Mutating a minibinder against a Bradyrhizobium DUF6894 protein

The binder covered a stretch of exposed strand on the target, the loop that follows it, and one face of a nearby helix bearing both leucines and charged residues. The target was a DUF6894 domain-containing protein from an unclassified Bradyrhizobium, possibly just one domain of it. All structures and binding effects described here came from computation, and none was measured.

Target sequence: MPQYRFDLIGELAARDITGHECMNDTEARRDGDLLAHRLVSEKPSLLSDRNFIIVRNDKGDEIYRAPLALH

Starting binder, 92 residues: MKLVLGKKPKNGERVPYLINNKKLGSFALFAFSYDKDEKKYYVEIFWKGKDKVYEVSKEKLEKLKKRVYEIGEKIRKNPKLEVNFYEIEKEN

Co-folded model of the target and the binder:
Amino acid sequence: MPQYRFDLIGELAARDITGHECMNDTEARRDGDLLAHRLVSEKPSLLSDRNFIIVRNDKGDEIYRAPLALH
Amino acid sequence: MKLVLGKKPKNGERVPYLINNKKLGSFALFAFSYDKDEKKYYVEIFWKGKDKVYEVSKEKLEKLKKRVYEIGEKIRKNPKLEVNFYEIEKEN
């Protein structure tokens, strides 16, 4: 299964050193949204239009960015 | 390592990491820093809604960086692994 990474960018940057496998880009996008939600839930100070989870494939390409903003 | 209450490490070098556990739905944030004015090294850990800062030696900081990468790999291979991120120095 393809490997993906989920980096936090914006007001607080953090490199994803774990990564995990997803079946495809669609699952990886959903996982990025879930991580963004959990970050804001546990650390509300991360709620901002400037903060994102960047989903990258194993080539390093950004395929999606999940906002840490309210919708 | 020594807990430093109320301390916010200043810029110098700051290297932040995320450990993401998809299966357990949990994460931890780490920052390894060096304060050039104080000539001191710090590890900041955010986990379970709490943020703690520890003063460490340079040698301990490098060991903890390596340990954090090792834990990340273990979680990737065994997503049900539960880790106490405030006690990551106690293994190996």

In the starting model, the binder's first strand ran alongside target residues Ala13 to Thr18, joined to them by backbone hydrogen bonds. The binder's first helix lay over target Ile17 and Thr18, while its second and third strands faced the target helix. Each variant was compared with the parent, meaning the best design up to that point.

The first variant, R76S, shortened an arginine in the binder's first helix that had rested against target Thr18. Predicted affinity was essentially unchanged, and the parent was kept. Serine only grazed target Gln3, Thr18 and Gly19, which suggested that the long side chain had contributed little overall.

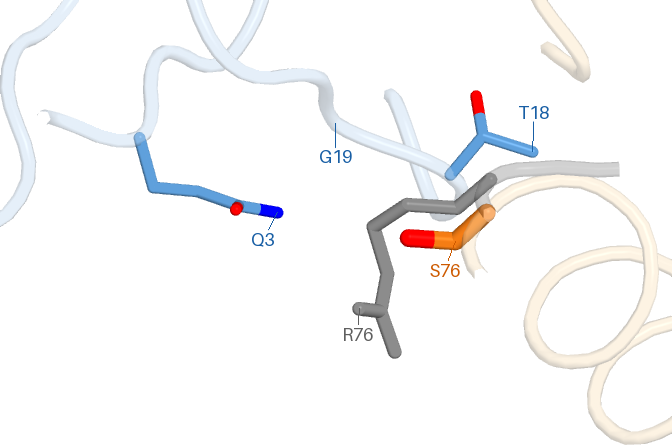
R76S near target Gln3, Thr18 and Gly19, with the old side chain in gray, the new one in orange and target residues in blue. These views use one predicted model apiece and draw its polar contacts as dashes; the description keeps to bonds found in a majority of the models.

K48V replaced a binder loop lysine that had only a glancing contact with target Glu42. The variant was far less likely to bind, by the model, and was dropped. No reliable bound arrangement emerged. So light a contact did not explain the loss, though a positive charge near Glu42 may have helped, or the branched valine may have suited the loop poorly.

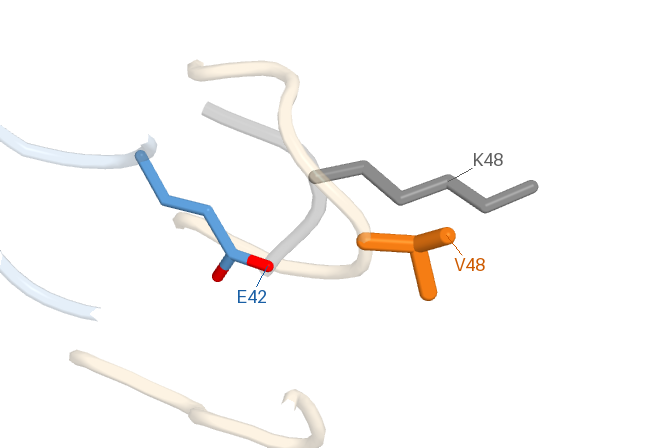
K48V beside target Glu42.

I19V and Y69F were made together, in the binder's first strand and first helix respectively. Both original residues lay against target Ile17. The pair was predicted to bind more tightly and became the parent. Val19 and Phe69 each kept the contact with Ile17. Removing the tyrosine hydroxyl may have given that nonpolar side chain a more suitable neighbor, but this variant alone could not separate the two mutations.

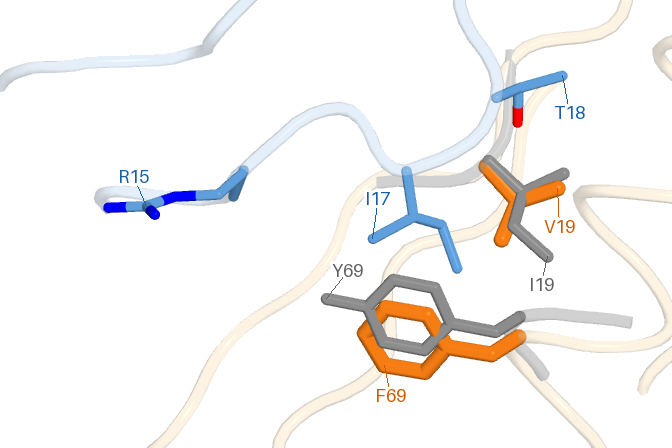
I19V and Y69F with target Arg15, Ile17 and Thr18.

L18Q put a polar amide in the binder's first strand, where Leu18 had formed backbone hydrogen bonds with target Arg15 and Ile17 and leaned on Asp16. Predicted affinity decreased, so leucine stayed. Gln18 bonded to the backbone of target Phe6 instead, the strand pairing at this position disappeared, and binder Asn20 lost its bond to target Thr18. A polar side chain here seemed to draw the strand out of alignment.

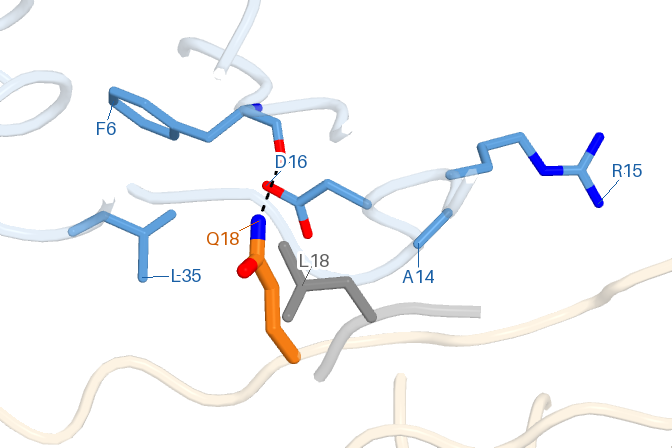
L18Q among target Phe6, Ala14, Arg15, Asp16 and Leu35.

L18E gave the same strand-pairing leucine a negative charge. The model predicted much weaker binding, and the mutation was discarded. It could not place the binder with any certainty. Glutamate probably shared glutamine's difficulty, with the added costs of shielding a charge from water and sitting near target Asp16.

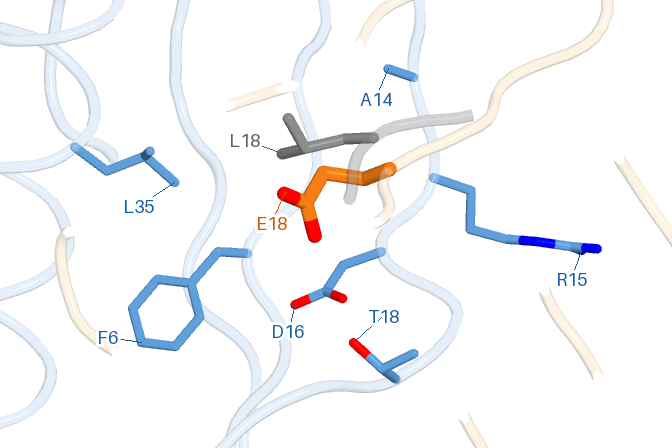
L18E with target Phe6, Ala14, Arg15, Asp16, Thr18 and Leu35.

P16R changed a proline in the binder's first strand that touched target Ala13 and Ala14 and shared a backbone hydrogen bond with Arg15. Predicted affinity increased, and the mutation was carried forward. Arg16 preserved those interactions and also reached target Leu12. No salt bridge appeared, so the gain may have come from the longer side chain covering more surface, or from relieving a strand of proline's restricted backbone.

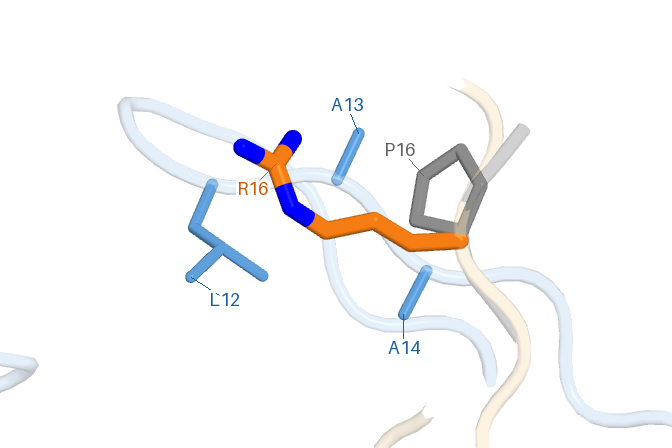
P16R alongside target Leu12, Ala13 and Ala14.

F85K altered a binder loop residue that had no consistent contact with the target. This variant was predicted to bind more weakly and was set aside. Lysine made no lasting contact either, so the interface offered no explanation. The phenylalanine may have supported the binder's own fold.

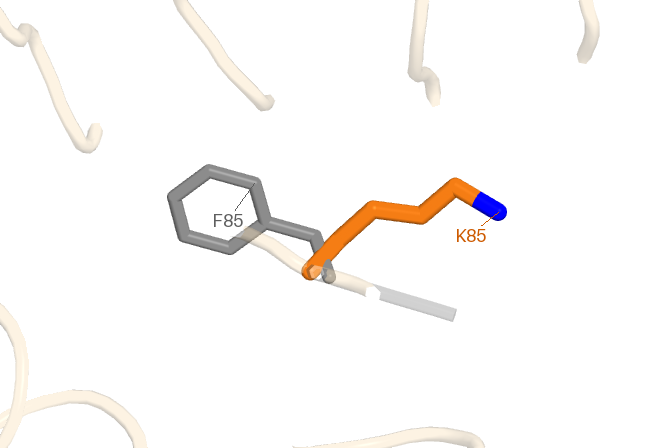
F85K, with no target residue close enough to be drawn.

V19I restored the original isoleucine in place of the binder valine next to target Ile17. The model saw little difference in the likelihood of binding, and Val19 remained in the parent. Isoleucine made the same contact, so either branched hydrophobic residue appeared to serve. This pointed to Y69F as the likelier source of the earlier paired gain, although the comparison now included Arg16.

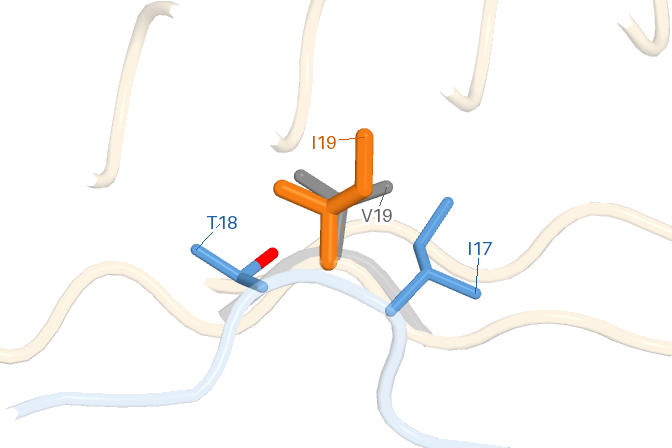
V19I next to target Ile17 and Thr18.

R76M removed the charge from binder Arg76, which in the current parent lay against target Thr18, hydrogen-bonded to its backbone and sat near the similarly charged Arg5. Predicted affinity held about level, and the mutation was not kept. Methionine still touched Thr18, without the hydrogen bond. Elsewhere, binder Gly25 gained a backbone hydrogen bond to target Arg38, while binder Ile75 lost contact with Thr18. The lost bond and the relief from repulsion may have offset each other, or both may have been minor.

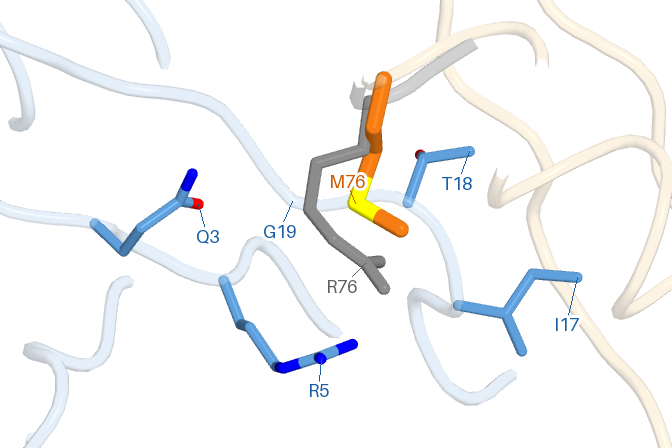
R76M with target Gln3, Arg5, Ile17, Thr18 and Gly19.

Y17F and G49P came as a pair. Binder Tyr17, in the first strand, had rested on target Ile17, and binder Gly49, in a loop, had just brushed target Glu42. Predicted affinity fell steeply, and neither mutation was retained. The model found no dependable complex. Proline may have forced the loop out of a shape that glycine allowed, or the tyrosine hydroxyl may have mattered, but neither change was tested alone.

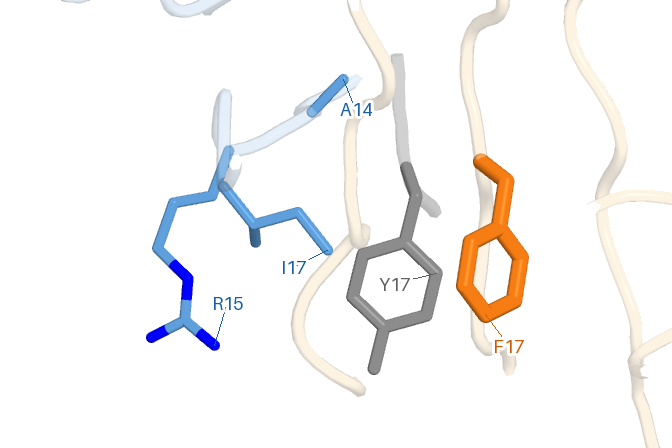
Y17F, one of the two mutations, with target Ala14, Arg15 and Ile17.

G25R added a long side chain to the binder's second strand, where glycine had made only faint contact with target Arg38. The variant was about as likely to bind as the parent, by the model, and Gly25 stayed. Arg25 lay against Arg38 and made a backbone hydrogen bond to it, but also brought two positive charges together. That repulsion plausibly cancelled any benefit of the added contact.

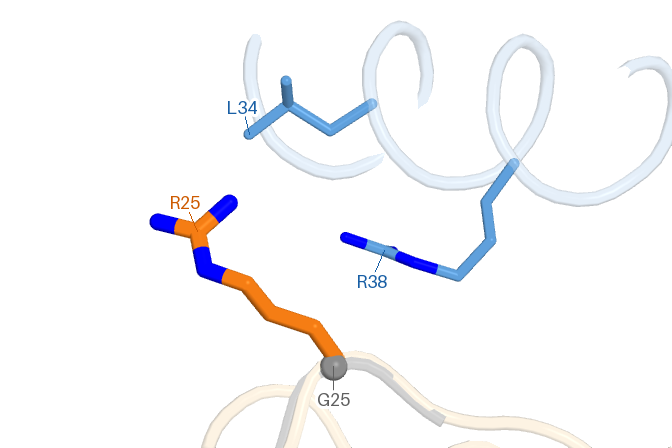
G25R near target Leu34 and Arg38.

R76Q offered a neutral, polar replacement for the binder arginine that contacted target Thr18 and sat near Arg5. Again predicted affinity hardly moved, and the parent stood. Glutamine kept the hydrogen bond to the Thr18 backbone and removed the charge, but made less side-chain contact. With serine, methionine and glutamine all performing much like arginine, this position appeared to depend little on size or charge.

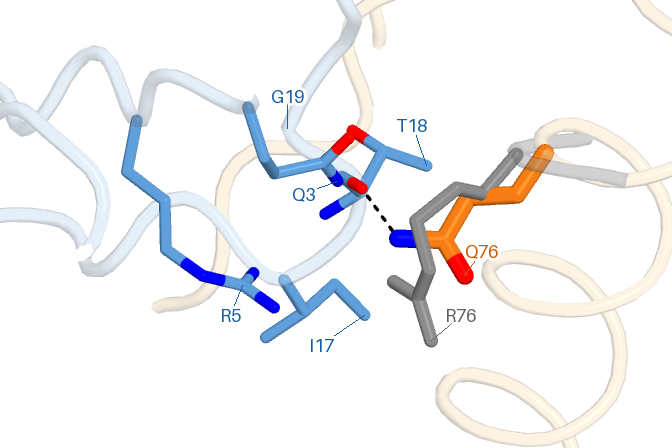
R76Q with target Gln3, Arg5, Ile17, Thr18 and Gly19.

L18E was then made in the parent carrying Arg16, where binder Leu18 still paired through its backbone with target Arg15 and Ile17. It was predicted to bind far more weakly and was rejected. This time the model gave a bound arrangement, but a shifted one. Glu18 made a backbone hydrogen bond to target Thr18 and both touched and hydrogen-bonded to His20. Binder Asp51 gained a salt bridge with target Lys43, while binder Val68 came away from target Ile17. The new polar contacts apparently could not replace the original strand pairing, which had survived none of the polar substitutions at this position.

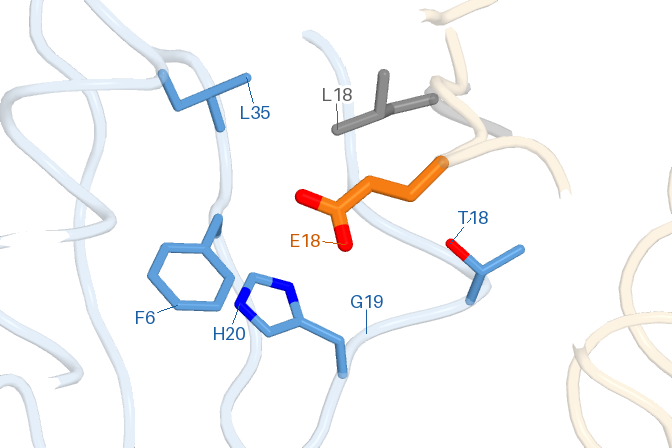
L18E with target Phe6, Thr18, Gly19, His20 and Leu35, the old binder overlaid on the new pose.

G72A added a methyl group to the binder's first helix, at a glycine that had scarcely reached target Ile17 and Thr18. By the model, this variant was more likely to bind, and it became the parent. Ala72 sat snugly against both target residues, although binder Val68 lost contact with target Ile17 and binder Phe69 with target Arg15. The methyl probably filled a small gap, and alanine's greater preference for helices may also have steadied the binder.

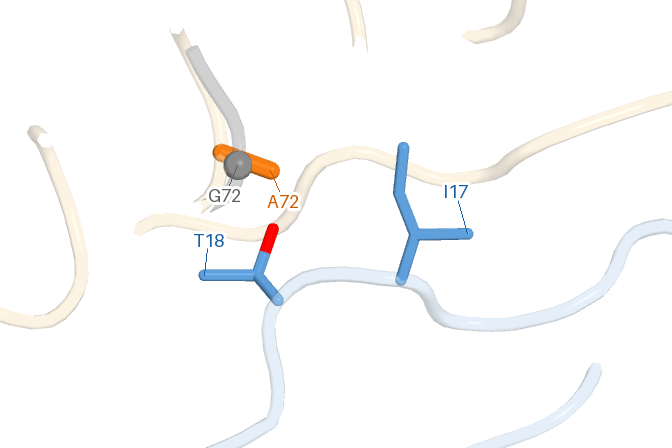
G72A facing target Ile17 and Thr18.

K22R and K48R exchanged two binder loop lysines for arginines. Lys22 had touched target His20 and Asp31 and formed salt bridges with Glu27 and Asp31, whereas Lys48 had only skimmed Glu42. Predicted affinity was much the same, so the lysines were kept. Both arginines reproduced the earlier contacts, suggesting that either positive residue could serve. The contrast with K48V was consistent with position 48 favoring a long, charged side chain.

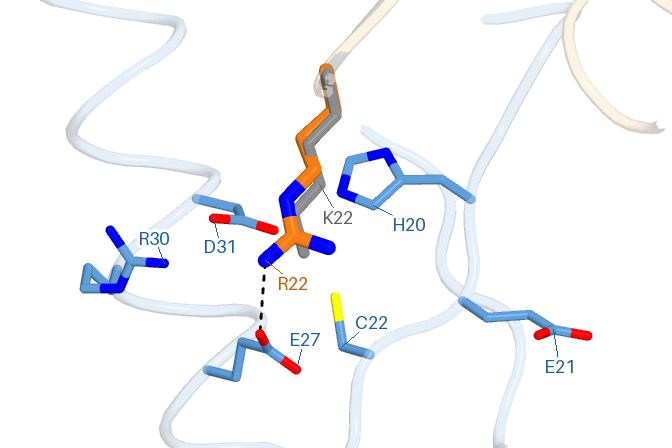
K22R, one of the two mutations, with target His20, Glu21, Cys22, Glu27, Arg30 and Asp31.

F46V shrank a phenylalanine in the binder's third strand that lay across target Glu42 and Lys43. The model predicted weaker binding, and Phe46 was retained. Valine reached Lys43 but not Glu42, and binder Tyr17 lost contact with target Arg15. Binder Lys22 gained a hydrogen bond to the backbone of target Glu21, binder Phe27 reached target Leu35, and binder Glu44 formed a salt bridge with target Lys43. These additions apparently did not make up for the ring, which probably covered the nonpolar stems of the two charged target residues.

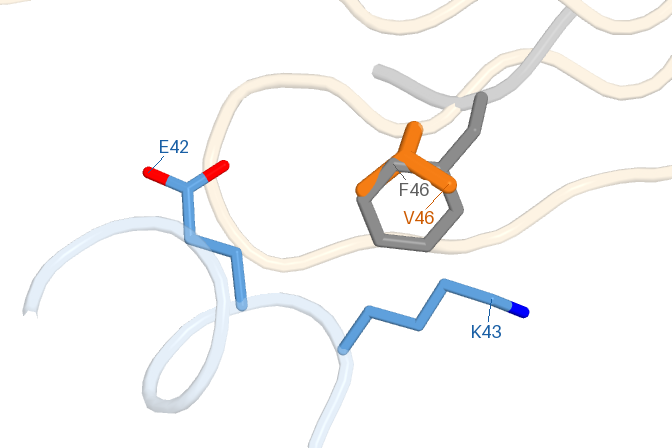
F46V beside target Glu42 and Lys43.

The best design overall was the G72A variant, which carried P16R, I19V, Y69F and G72A. It was predicted to bind much more tightly than the starting binder, and the model was confident in its interface.

Final binder: MKLVLGKKPKNGERVRYLVNNKKLGSFALFAFSYDKDEKKYYVEIFWKGKDKVYEVSKEKLEKLKKRVFEIAEKIRKNPKLEVNFYEIEKEN

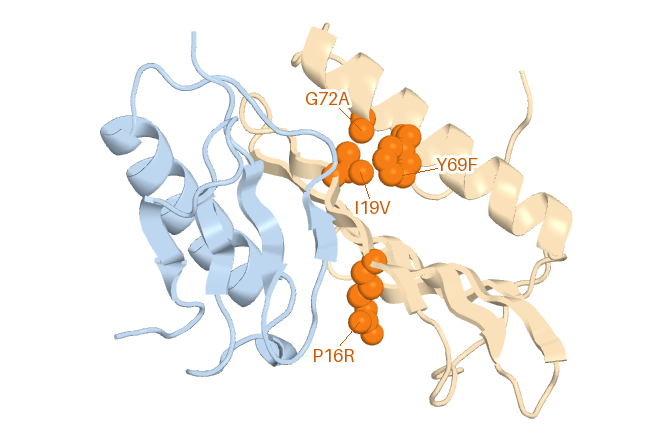
The whole final complex, with the target in pale blue, the binder in pale orange and the side chains that differ from the start as orange spheres.

Taken together, the predictions favored a binder that paired its strand with the backbone of target Arg15 and Ile17. They favored leucine at binder position 18, and arginine over proline at position 16, where it reached target Leu12. Target Ile17 appeared best served by a largely nonpolar surround: Tyr17, valine or isoleucine at 19, phenylalanine at 69 and alanine at 72. Along the target helix, the favored design had a positive residue at binder position 22 for Glu27 and Asp31, and an aromatic ring at 46 over Glu42 and Lys43. Binder Phe27 covered target Arg38, Leu39 and Glu42, and binder Asn20 bonded to target Thr18, though neither was varied. Binder position 76 tolerated every replacement tried, and arginine at 25 brought no clear benefit.

The predictions argued against polar or acidic side chains at binder position 18, valine at 46 or 48, lysine at 85, and the combination of Y17F with G49P. They favored small gains in fit that preserved the strand pairing over new hydrogen bonds or salt bridges that came at its expense.